# Side-chain changes in a minibinder for an acyl carrier protein

The target is the acyl carrier protein of Lactobacillus johnsonii.

Target sequence: MTEEEIFNKIADMISERFSIDRDKITKDLNFQNDLDADSIDFVELVMDLEDTFGAEIPDDDAEKLQTVGEAVEYIKSHQN

Starting minibinder sequence: SAAAAAAVEALREELEEAIRKAIKRLAKRGHRHAYGLRDEIKDLLEEHIEEFRRNPDRAGDPKFRRRVRRRFLRRLLRLLRRNN

Folding the sequences together gives this model.
């Protein structure tokens, strides 16, 4: 998948889960600061990423994902 | 040690609160299947408390504590999703 395709899937996921306008979702969006997400919300988001992209994201790696852009790069670098 | 035992009890309280919060979210969505999972949730909790207890030198390390909590939440939420 291309970086743009990955971004679009993640952005759609965030828009639906947090009821945020799709236009406001950029790579700079910070999961902690911009989403009012608690620990359960974040774990659910990571699980949604794993399910959508067929990946397993170790806890150490998930801890480092602070922005949408970082999640996009993680998925891009760990495809297949 | 007393410090390590206190850290274990603090983690237990934190994980028990996370269980209650997760179950409350399911109830808000109309799901009530947690009744049948009480023993499984208890086993999962004790497994993670035992992991923490076996590493007393790391009890003061916030990264270790955070890792145990996140793994617990991941497994708890997958358990609840599968049964709802």
């Amino acid at each position: 998948m291309t970086e743009e395709e990955i971004f679009n899937k993640i952005a759609d996921m965030i828009s639906e889960r947090f009821s945020i306008d799709r236009d406001k979702i950029t790579k700079d969006l910070n999961f902690q600061n911009d989403l009012d997400a608690d620990s359960i919300d974040f774990v659910e988001l990571v699980m949604d990423l794993e399910d959508t992209f067929g990946a397993e994201i170790p806890d150490d790696d998930a801890e480092k994902l602070q922005t949408v852009g970082e999640a996009v790069e993680y998925i891009k670098s760990h495809q297949n | 040690s007393a410090a390590a035992a206190a850290a274990v009890e603090a983690l237990r309280e934190e994980l028990e609160e996370a269980i209650r919060k997760a179950i409350k979210r399911l109830a808000k969505r109309g799901h009530r299947h947690a009744y049948g999972l009480r023993d499984e949730i208890k086993d999962l909790l004790e497994e993670h408390i035992e992991e923490f207890r076996r590493n007393p030198d790391r009890a003061g390390d916030p990264k270790f504590r955070r890792r145990v909590r996140r793994r617990f939440l991941r497994r708890l939420l997958r358990l609840l999703r599968r049964n709802n």

All structures and outcomes described here are computed predictions, plausible but untested by experiment.

## Binder helix 1

The first candidate carries L26Y in helix 1 of the binder. The starting design cannot be placed reliably on the target, so L26 has no contacts to describe. The candidate is predicted to bind better and becomes the baseline, the design on which further mutations are made. Y26 lies against target E44 and forms a hydrogen bond with it. Leucine cannot make this bond, which may help to settle the binder in one orientation.

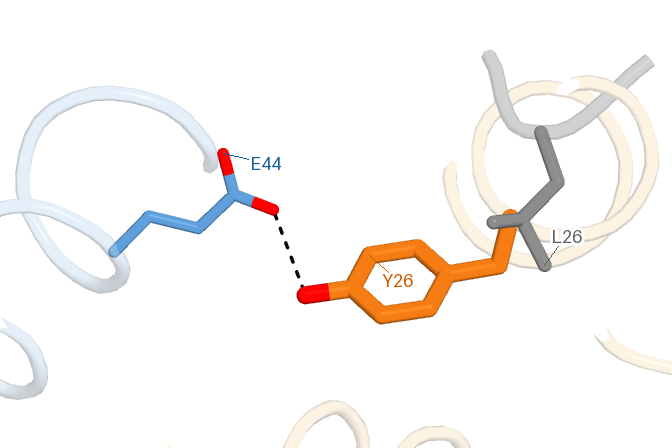
L26Y beside target E44, with the old side chain in gray, the new one in orange and the target residue in blue. Each close-up shows one of several predicted models, with close polar atoms joined by dashes; some don't hold up in repeat predictions, and the text doesn't count them.

## Along binder helix 3

R67L and R70I together replace two arginines in helix 3. In the baseline, R67 forms salt bridges with target D60 and E63, while R70 rests on target F42. Predicted binding is much stronger, and both mutations are kept. L67 now lies against target D59 and D60, I70 meets target E63, and binder R71 gains a salt bridge to target D59. Compact nonpolar side chains seem to fit here better than long charged ones, despite the acidic surroundings, although the two contributions cannot be separated.

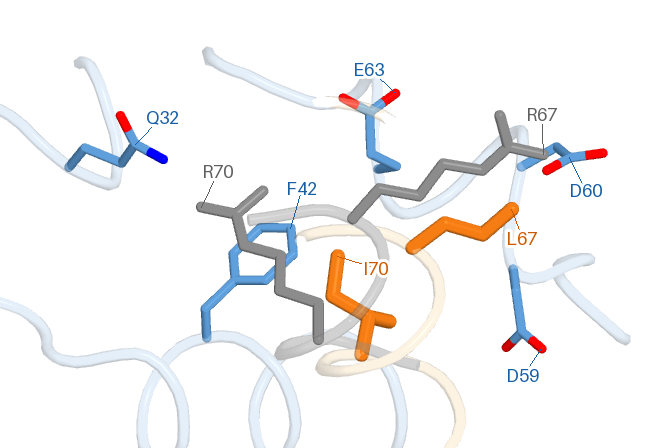
R70I and R67L with target Q32, F42, D59, D60 and E63.

One turn further along helix 3, L73K alters a leucine that touches target S39 and V43. The mutation is predicted to be harmful and is discarded. K73 keeps both contacts and adds a hydrogen bond to S39, while binder I70 reaches target A62. A likely explanation is that holding a charge beside the nonpolar V43 costs more than the new contacts return.

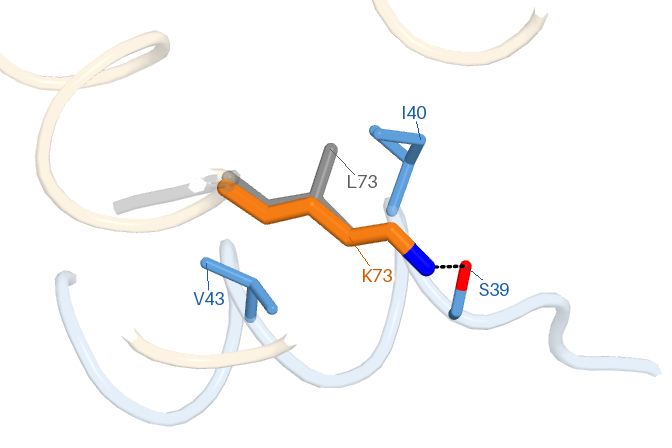
L73K with target S39, I40 and V43.

L77W enlarges a helix 3 leucine that sits against target V43 and M47. This candidate is far inferior by the score, so L77 stays. The tryptophan retains both partners and also touches target E44, but binder Y26 loses its hydrogen bond and packing with that glutamate. Gains elsewhere, including a salt bridge from binder R25 to E44, do not compensate. The bulky ring probably crowds the site that the tyrosine uses.

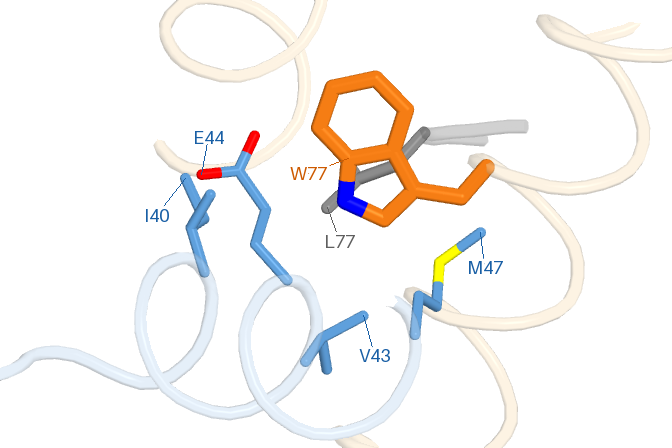
L77W with target I40, V43, E44 and M47.

The next mutation, R69V, replaces a helix 3 arginine that only grazes target S39. It is predicted to be helpful and enters the baseline. V69 makes no persistent contact with the target, but its neighbours change: binder I70 gains target F42, binder L73 gains target I40, and binder R66 loses a salt bridge to target E63. The benefit therefore appears indirect, perhaps arising from a small shift of the helix toward the nonpolar patch.

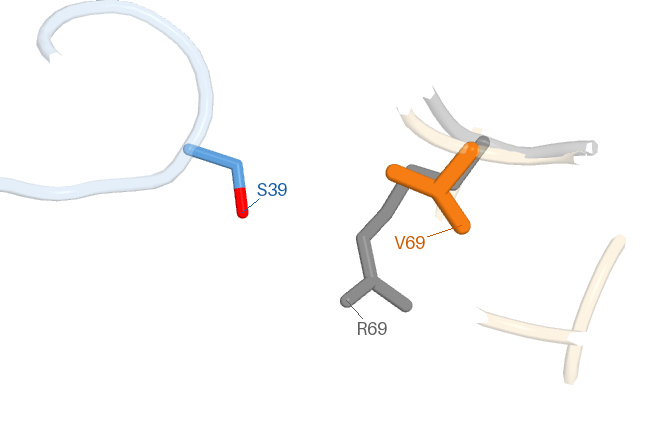
R69V near target S39.

R71S, L76V and R78L, all in helix 3, are tried together. Beforehand, R71 forms a salt bridge with target D59, R78 forms another with target E50, and L76 has no regular partner. The candidate is superior by the score, and all three mutations are carried forward. L78 settles against target M47, S71 only brushes D59, and V76 remains out of contact. Binder R66 gains packing with target Q32 and F42, and binder I70 with target V43, while binder R25 and R74 lose packing with target I40 and V43, respectively. The pairing of leucine with methionine is a plausible source of the gain, but it is not tested alone.

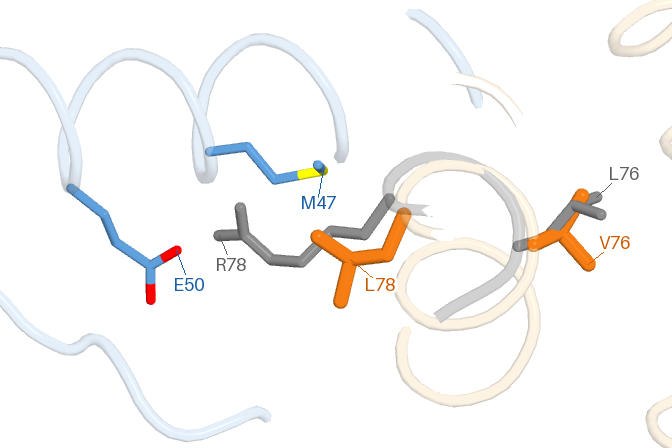
R78L and L76V with target M47 and E50.

Another candidate combines E14L in helix 1 with I70K in helix 3. E14 scarcely reaches target S39, whereas I70 is now surrounded by target F42, V43, D59, A62 and E63. Predicted binding is much weaker, and the baseline stands. L14 has no lasting contact. K70 still meets F42 and V43 and forms a salt bridge with E63, but no longer packs against D59 or A62, and binder R66 loses its hold on target Q32. A charge in a partly nonpolar site is the likelier cause, as with L73K, although E14L may contribute.

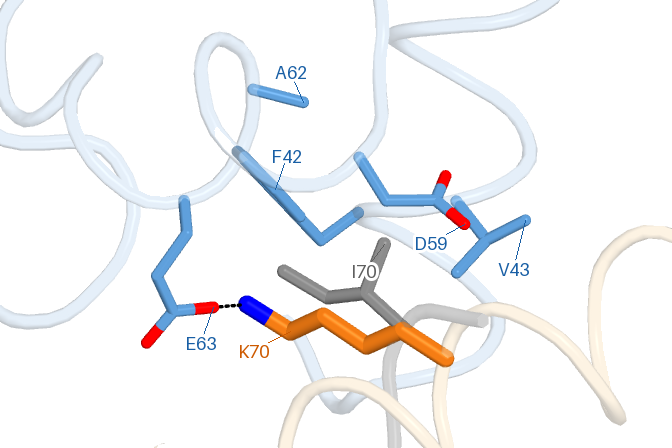
I70K with target F42, V43, D59, A62 and E63.

## The flanks formed by helices 1 and 2

A4F and K21D both lie in helix 1, where A4 has no stable target contact and K21 lightly touches target D38 and I40. Predicted binding is essentially unchanged, and neither mutation is adopted. F4 finds no partner. D21 packs against I40, as does binder R25, but it also brings a negative charge close to D38. Added packing may offset the repulsion, or this edge of the interface may simply matter little.

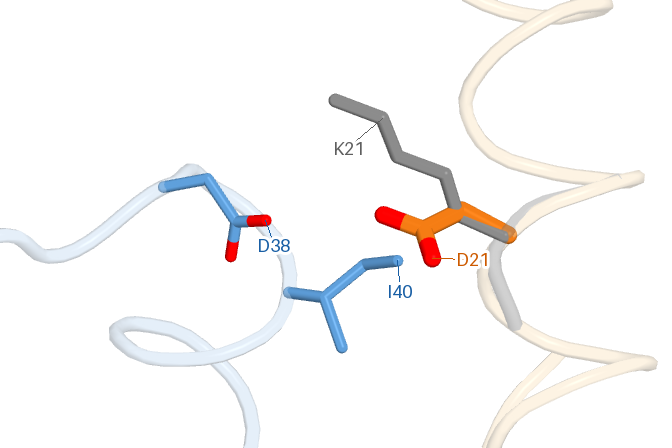
K21D with target D38 and I40.

In helix 2, E40D shortens a binder glutamate that does not engage the target. The mutation is predicted to be harmless but offers no gain, so it is set aside. Binder D40 is likewise out of contact, and an acid exchanged for another away from the interface would be expected to change little.

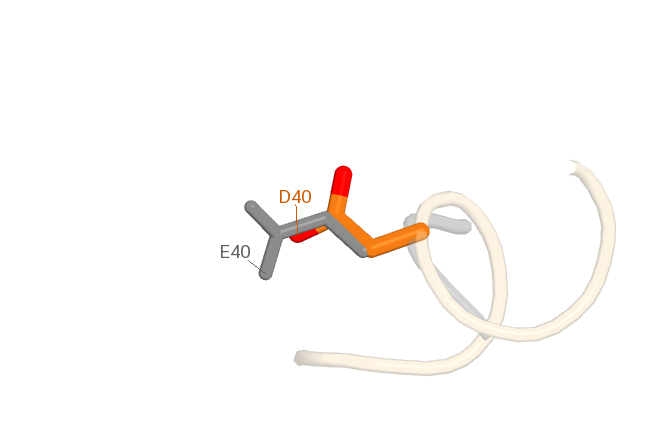
Binder mutation E40D, with no target residue near enough to draw.

R29A truncates a helix 1 arginine that forms a salt bridge with target E44 while lying close to the positive charge of target R17. The candidate is about level with the baseline by the score, and R29 is retained. A29 makes no consistent contact, and binder R66 loses its hydrogen bond to target Q32. An attraction and a repulsion disappear together at position 29, and their effects may roughly cancel.

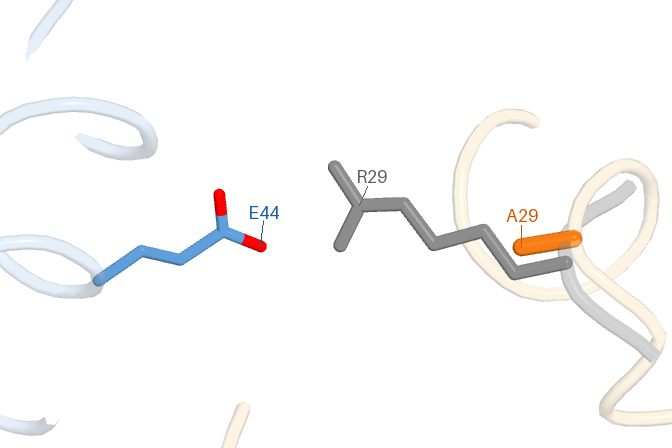
R29A beside target E44.

## Helices 1 and 3 across the binding face

R25Y in helix 1 is combined with L67R and I70F in helix 3. In the baseline, R25 forms salt bridges with target D38 and D41, L67 rests on target D59 and D60, and I70 occupies its site between target F42, V43, D59, A62 and E63. The candidate is predicted to bind far worse and is rejected. It has no dependable placement on the target, so its contacts cannot explain the result. Lost salt bridges, the return of arginine at position 67 and an oversized ring at position 70 are all possible causes.

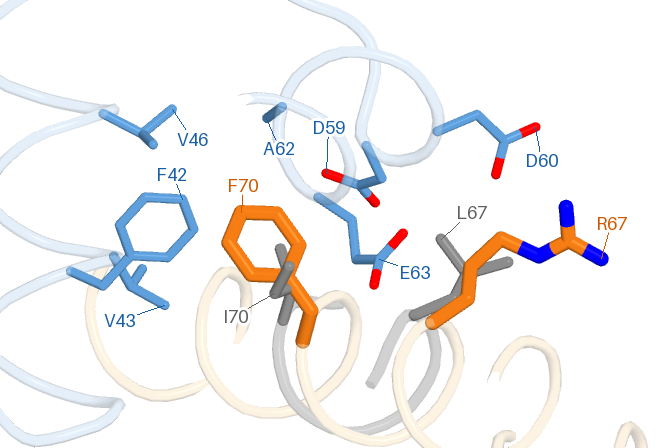
I70F and L67R with target F42, V43, V46, D59, D60, A62 and E63.

Early in helix 1, A7L enlarges an alanine with no regular target partner. The predicted effect is neutral, and the baseline is kept. L7 also stays clear of the target, which probably leaves its extra nonpolar surface unused. Binder R66 loses packing with target Q32 and F42 at no evident cost.

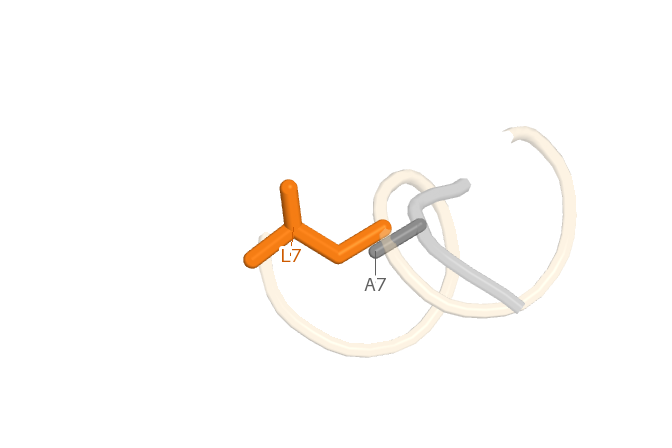
A7L, with no target residue within drawing range.

I19V trims another helix 1 residue that lacks a stable target contact. This candidate is predicted to bind about as well as the baseline and is not taken forward. V19 remains off the interface, and the binder appears to tolerate the smaller side chain. Binder R66 loses its hydrogen bond to target Q32 and its contact with target F42, which again suggests that these interactions carry little weight.

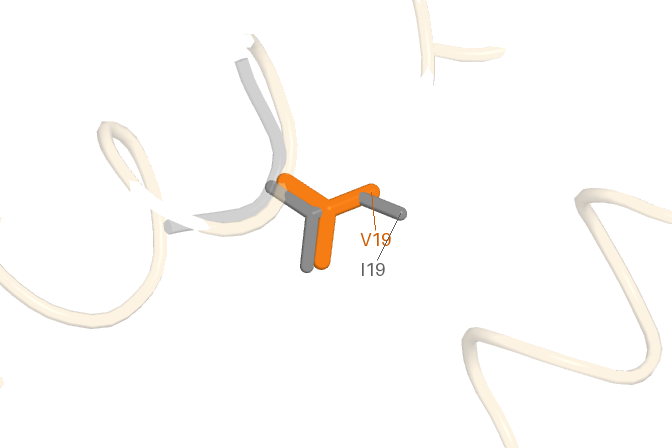
I19V, with no target residue close enough to show.

R66K, V69F and R74Q change three positions in helix 3. R66 hydrogen-bonds to target Q32 and also lies against target F42 and E63, while V69 just brushes target S39. R74 forms salt bridges with target E50 and D59 and a hydrogen bond to the backbone of target I57. Together the mutations are predicted to be very harmful, and none is kept. No reliable bound arrangement emerges, so the cause is uncertain. Loss of R74 is a reasonable suspect because glutamine cannot form its salt bridges, but the other two mutations cannot be excluded.

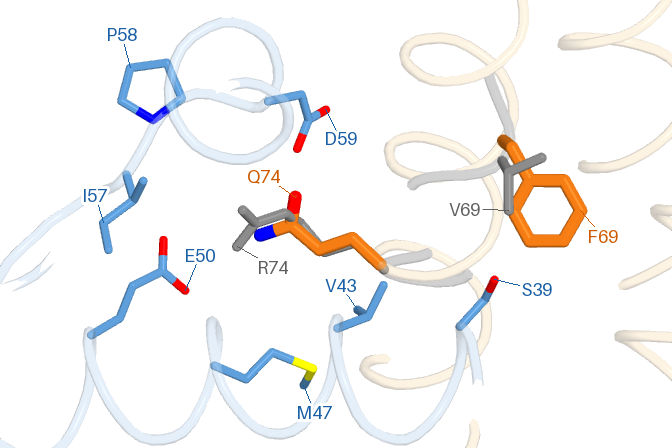
R74Q and V69F with target S39, V43, M47, E50, I57, P58 and D59.

Y26F removes the hydroxyl from the helix 1 tyrosine that packs against target E44 and hydrogen-bonds to it. Predicted binding is weaker, so Y26 remains. F26 makes only glancing contact with E44. Elsewhere, binder R25 gains target I40 and binder R66 loses its bond to target Q32. Since both leucine and phenylalanine fare worse than tyrosine, the advantage at this position probably depends on the hydroxyl and its hydrogen bond.

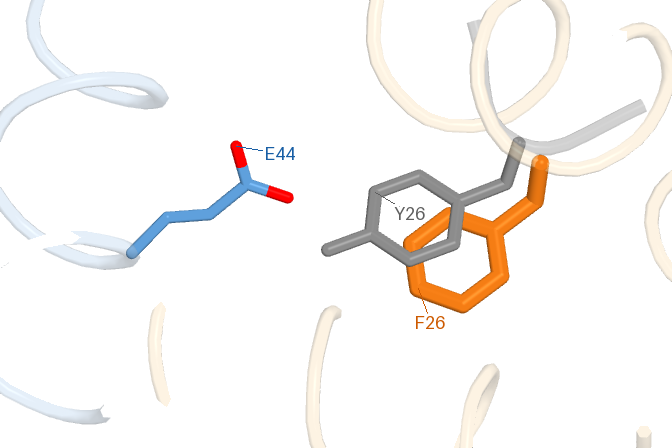
Y26F beside target E44.

K42E in helix 2 is joined by K63S and L73T in helix 3. Binder K42 has no settled contact, binder K63 leans on target E63, and L73 touches target S39, I40 and V43. The candidate is predicted to bind better and becomes the baseline. E42 stays off the interface, S63 hydrogen-bonds to target E63, and T73 keeps the leucine's partners while adding a hydrogen bond to S39. Binder K21 also gains a salt bridge to target D38, and binder A22 and L67 gain packing with target I40 and E63, respectively. Lysine at position 73 bonds to S39 too, yet is predicted to be harmful, so the bond alone is insufficient. Threonine may suit the site by being small and uncharged, although its share of the gain is not isolated.

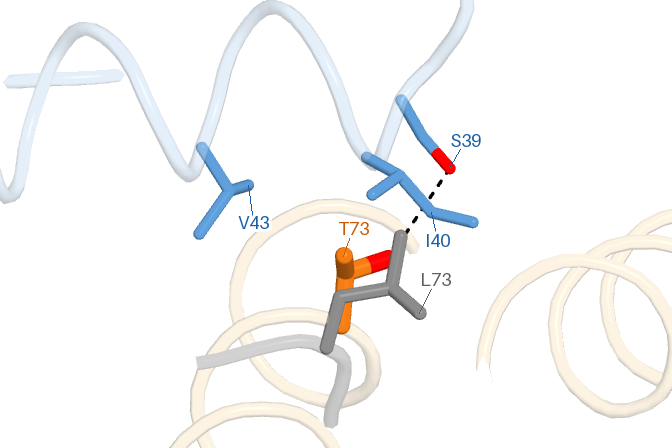
L73T with target S39, I40 and V43.

E9A in helix 1, L79H in helix 3 and R82A in the following loop all alter residues without persistent target contacts. Predicted binding is about the same, and the mutations are left out. None of the new side chains engages the target, which probably accounts for the neutral result. An added contact between binder L77 and target E44 brings no apparent benefit.

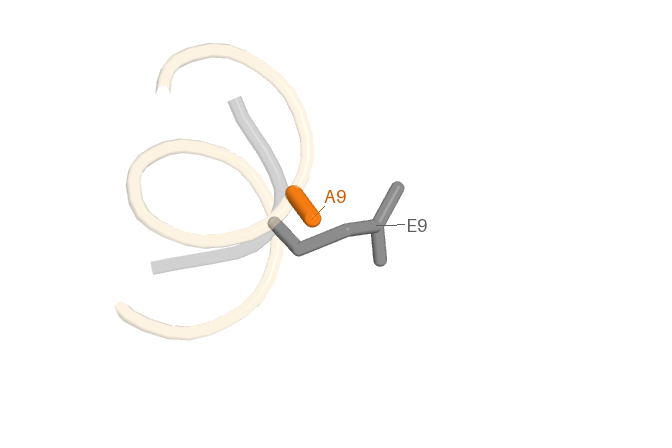
E9A, with no target residue near enough to appear.

## The interface as a whole

The best design overall carries L26Y, K42E, K63S, R67L, R69V, R70I, R71S, L73T, L76V and R78L. It is predicted to bind far better than the starting design, and its interface is modelled with confidence.

Final sequence: SAAAAAAVEALREELEEAIRKAIKRYAKRGHRHAYGLRDEIEDLLEEHIEEFRRNPDRAGDPSFRRLVVISFTRRVLLLLRRNN

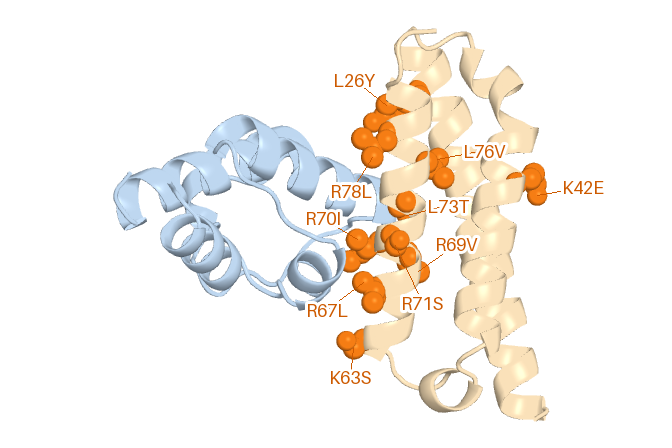
The whole final complex, with the target in pale blue, the binder in pale orange and side chains that differ from the start as orange spheres.

The predictions favor a binder whose helix 3 covers target I40, F42, V43 and M47 with uncharged side chains of modest size: isoleucine at 70, threonine or leucine at 73, and leucine at 77 and 78. Leucine at 67 extends this packing toward target D59, D60 and E63. Polar contacts border the patch, with binder R74 reaching target E50, D59 and the I57 backbone, and binder S63, S71 and T73 hydrogen-bonding to target E63, D59 and S39, respectively. Many of these preferences rest on combined mutations and are correspondingly tentative.

Single mutations give firmer support to tyrosine at binder position 26, which offers a hydroxyl to target E44, and to valine over arginine at 69. In helix 1, K21 and R25 supply positive charge to target D38, with R25 also reaching target D41, although K21, like R29, appears replaceable.

The predictions disfavor lysine at binder position 73 and probably at 70, tryptophan at 77, and removal of the Y26 hydroxyl. They also suggest caution in replacing R25 or R74, or in placing aromatic rings at 69 or 70, while changes confined to positions away from the interface make little difference. Although the target is acidic, additional salt bridges do not reliably strengthen predicted binding. The favored arrangement is a closely fitting, largely nonpolar centre with charges and hydrogen bonds around its edge.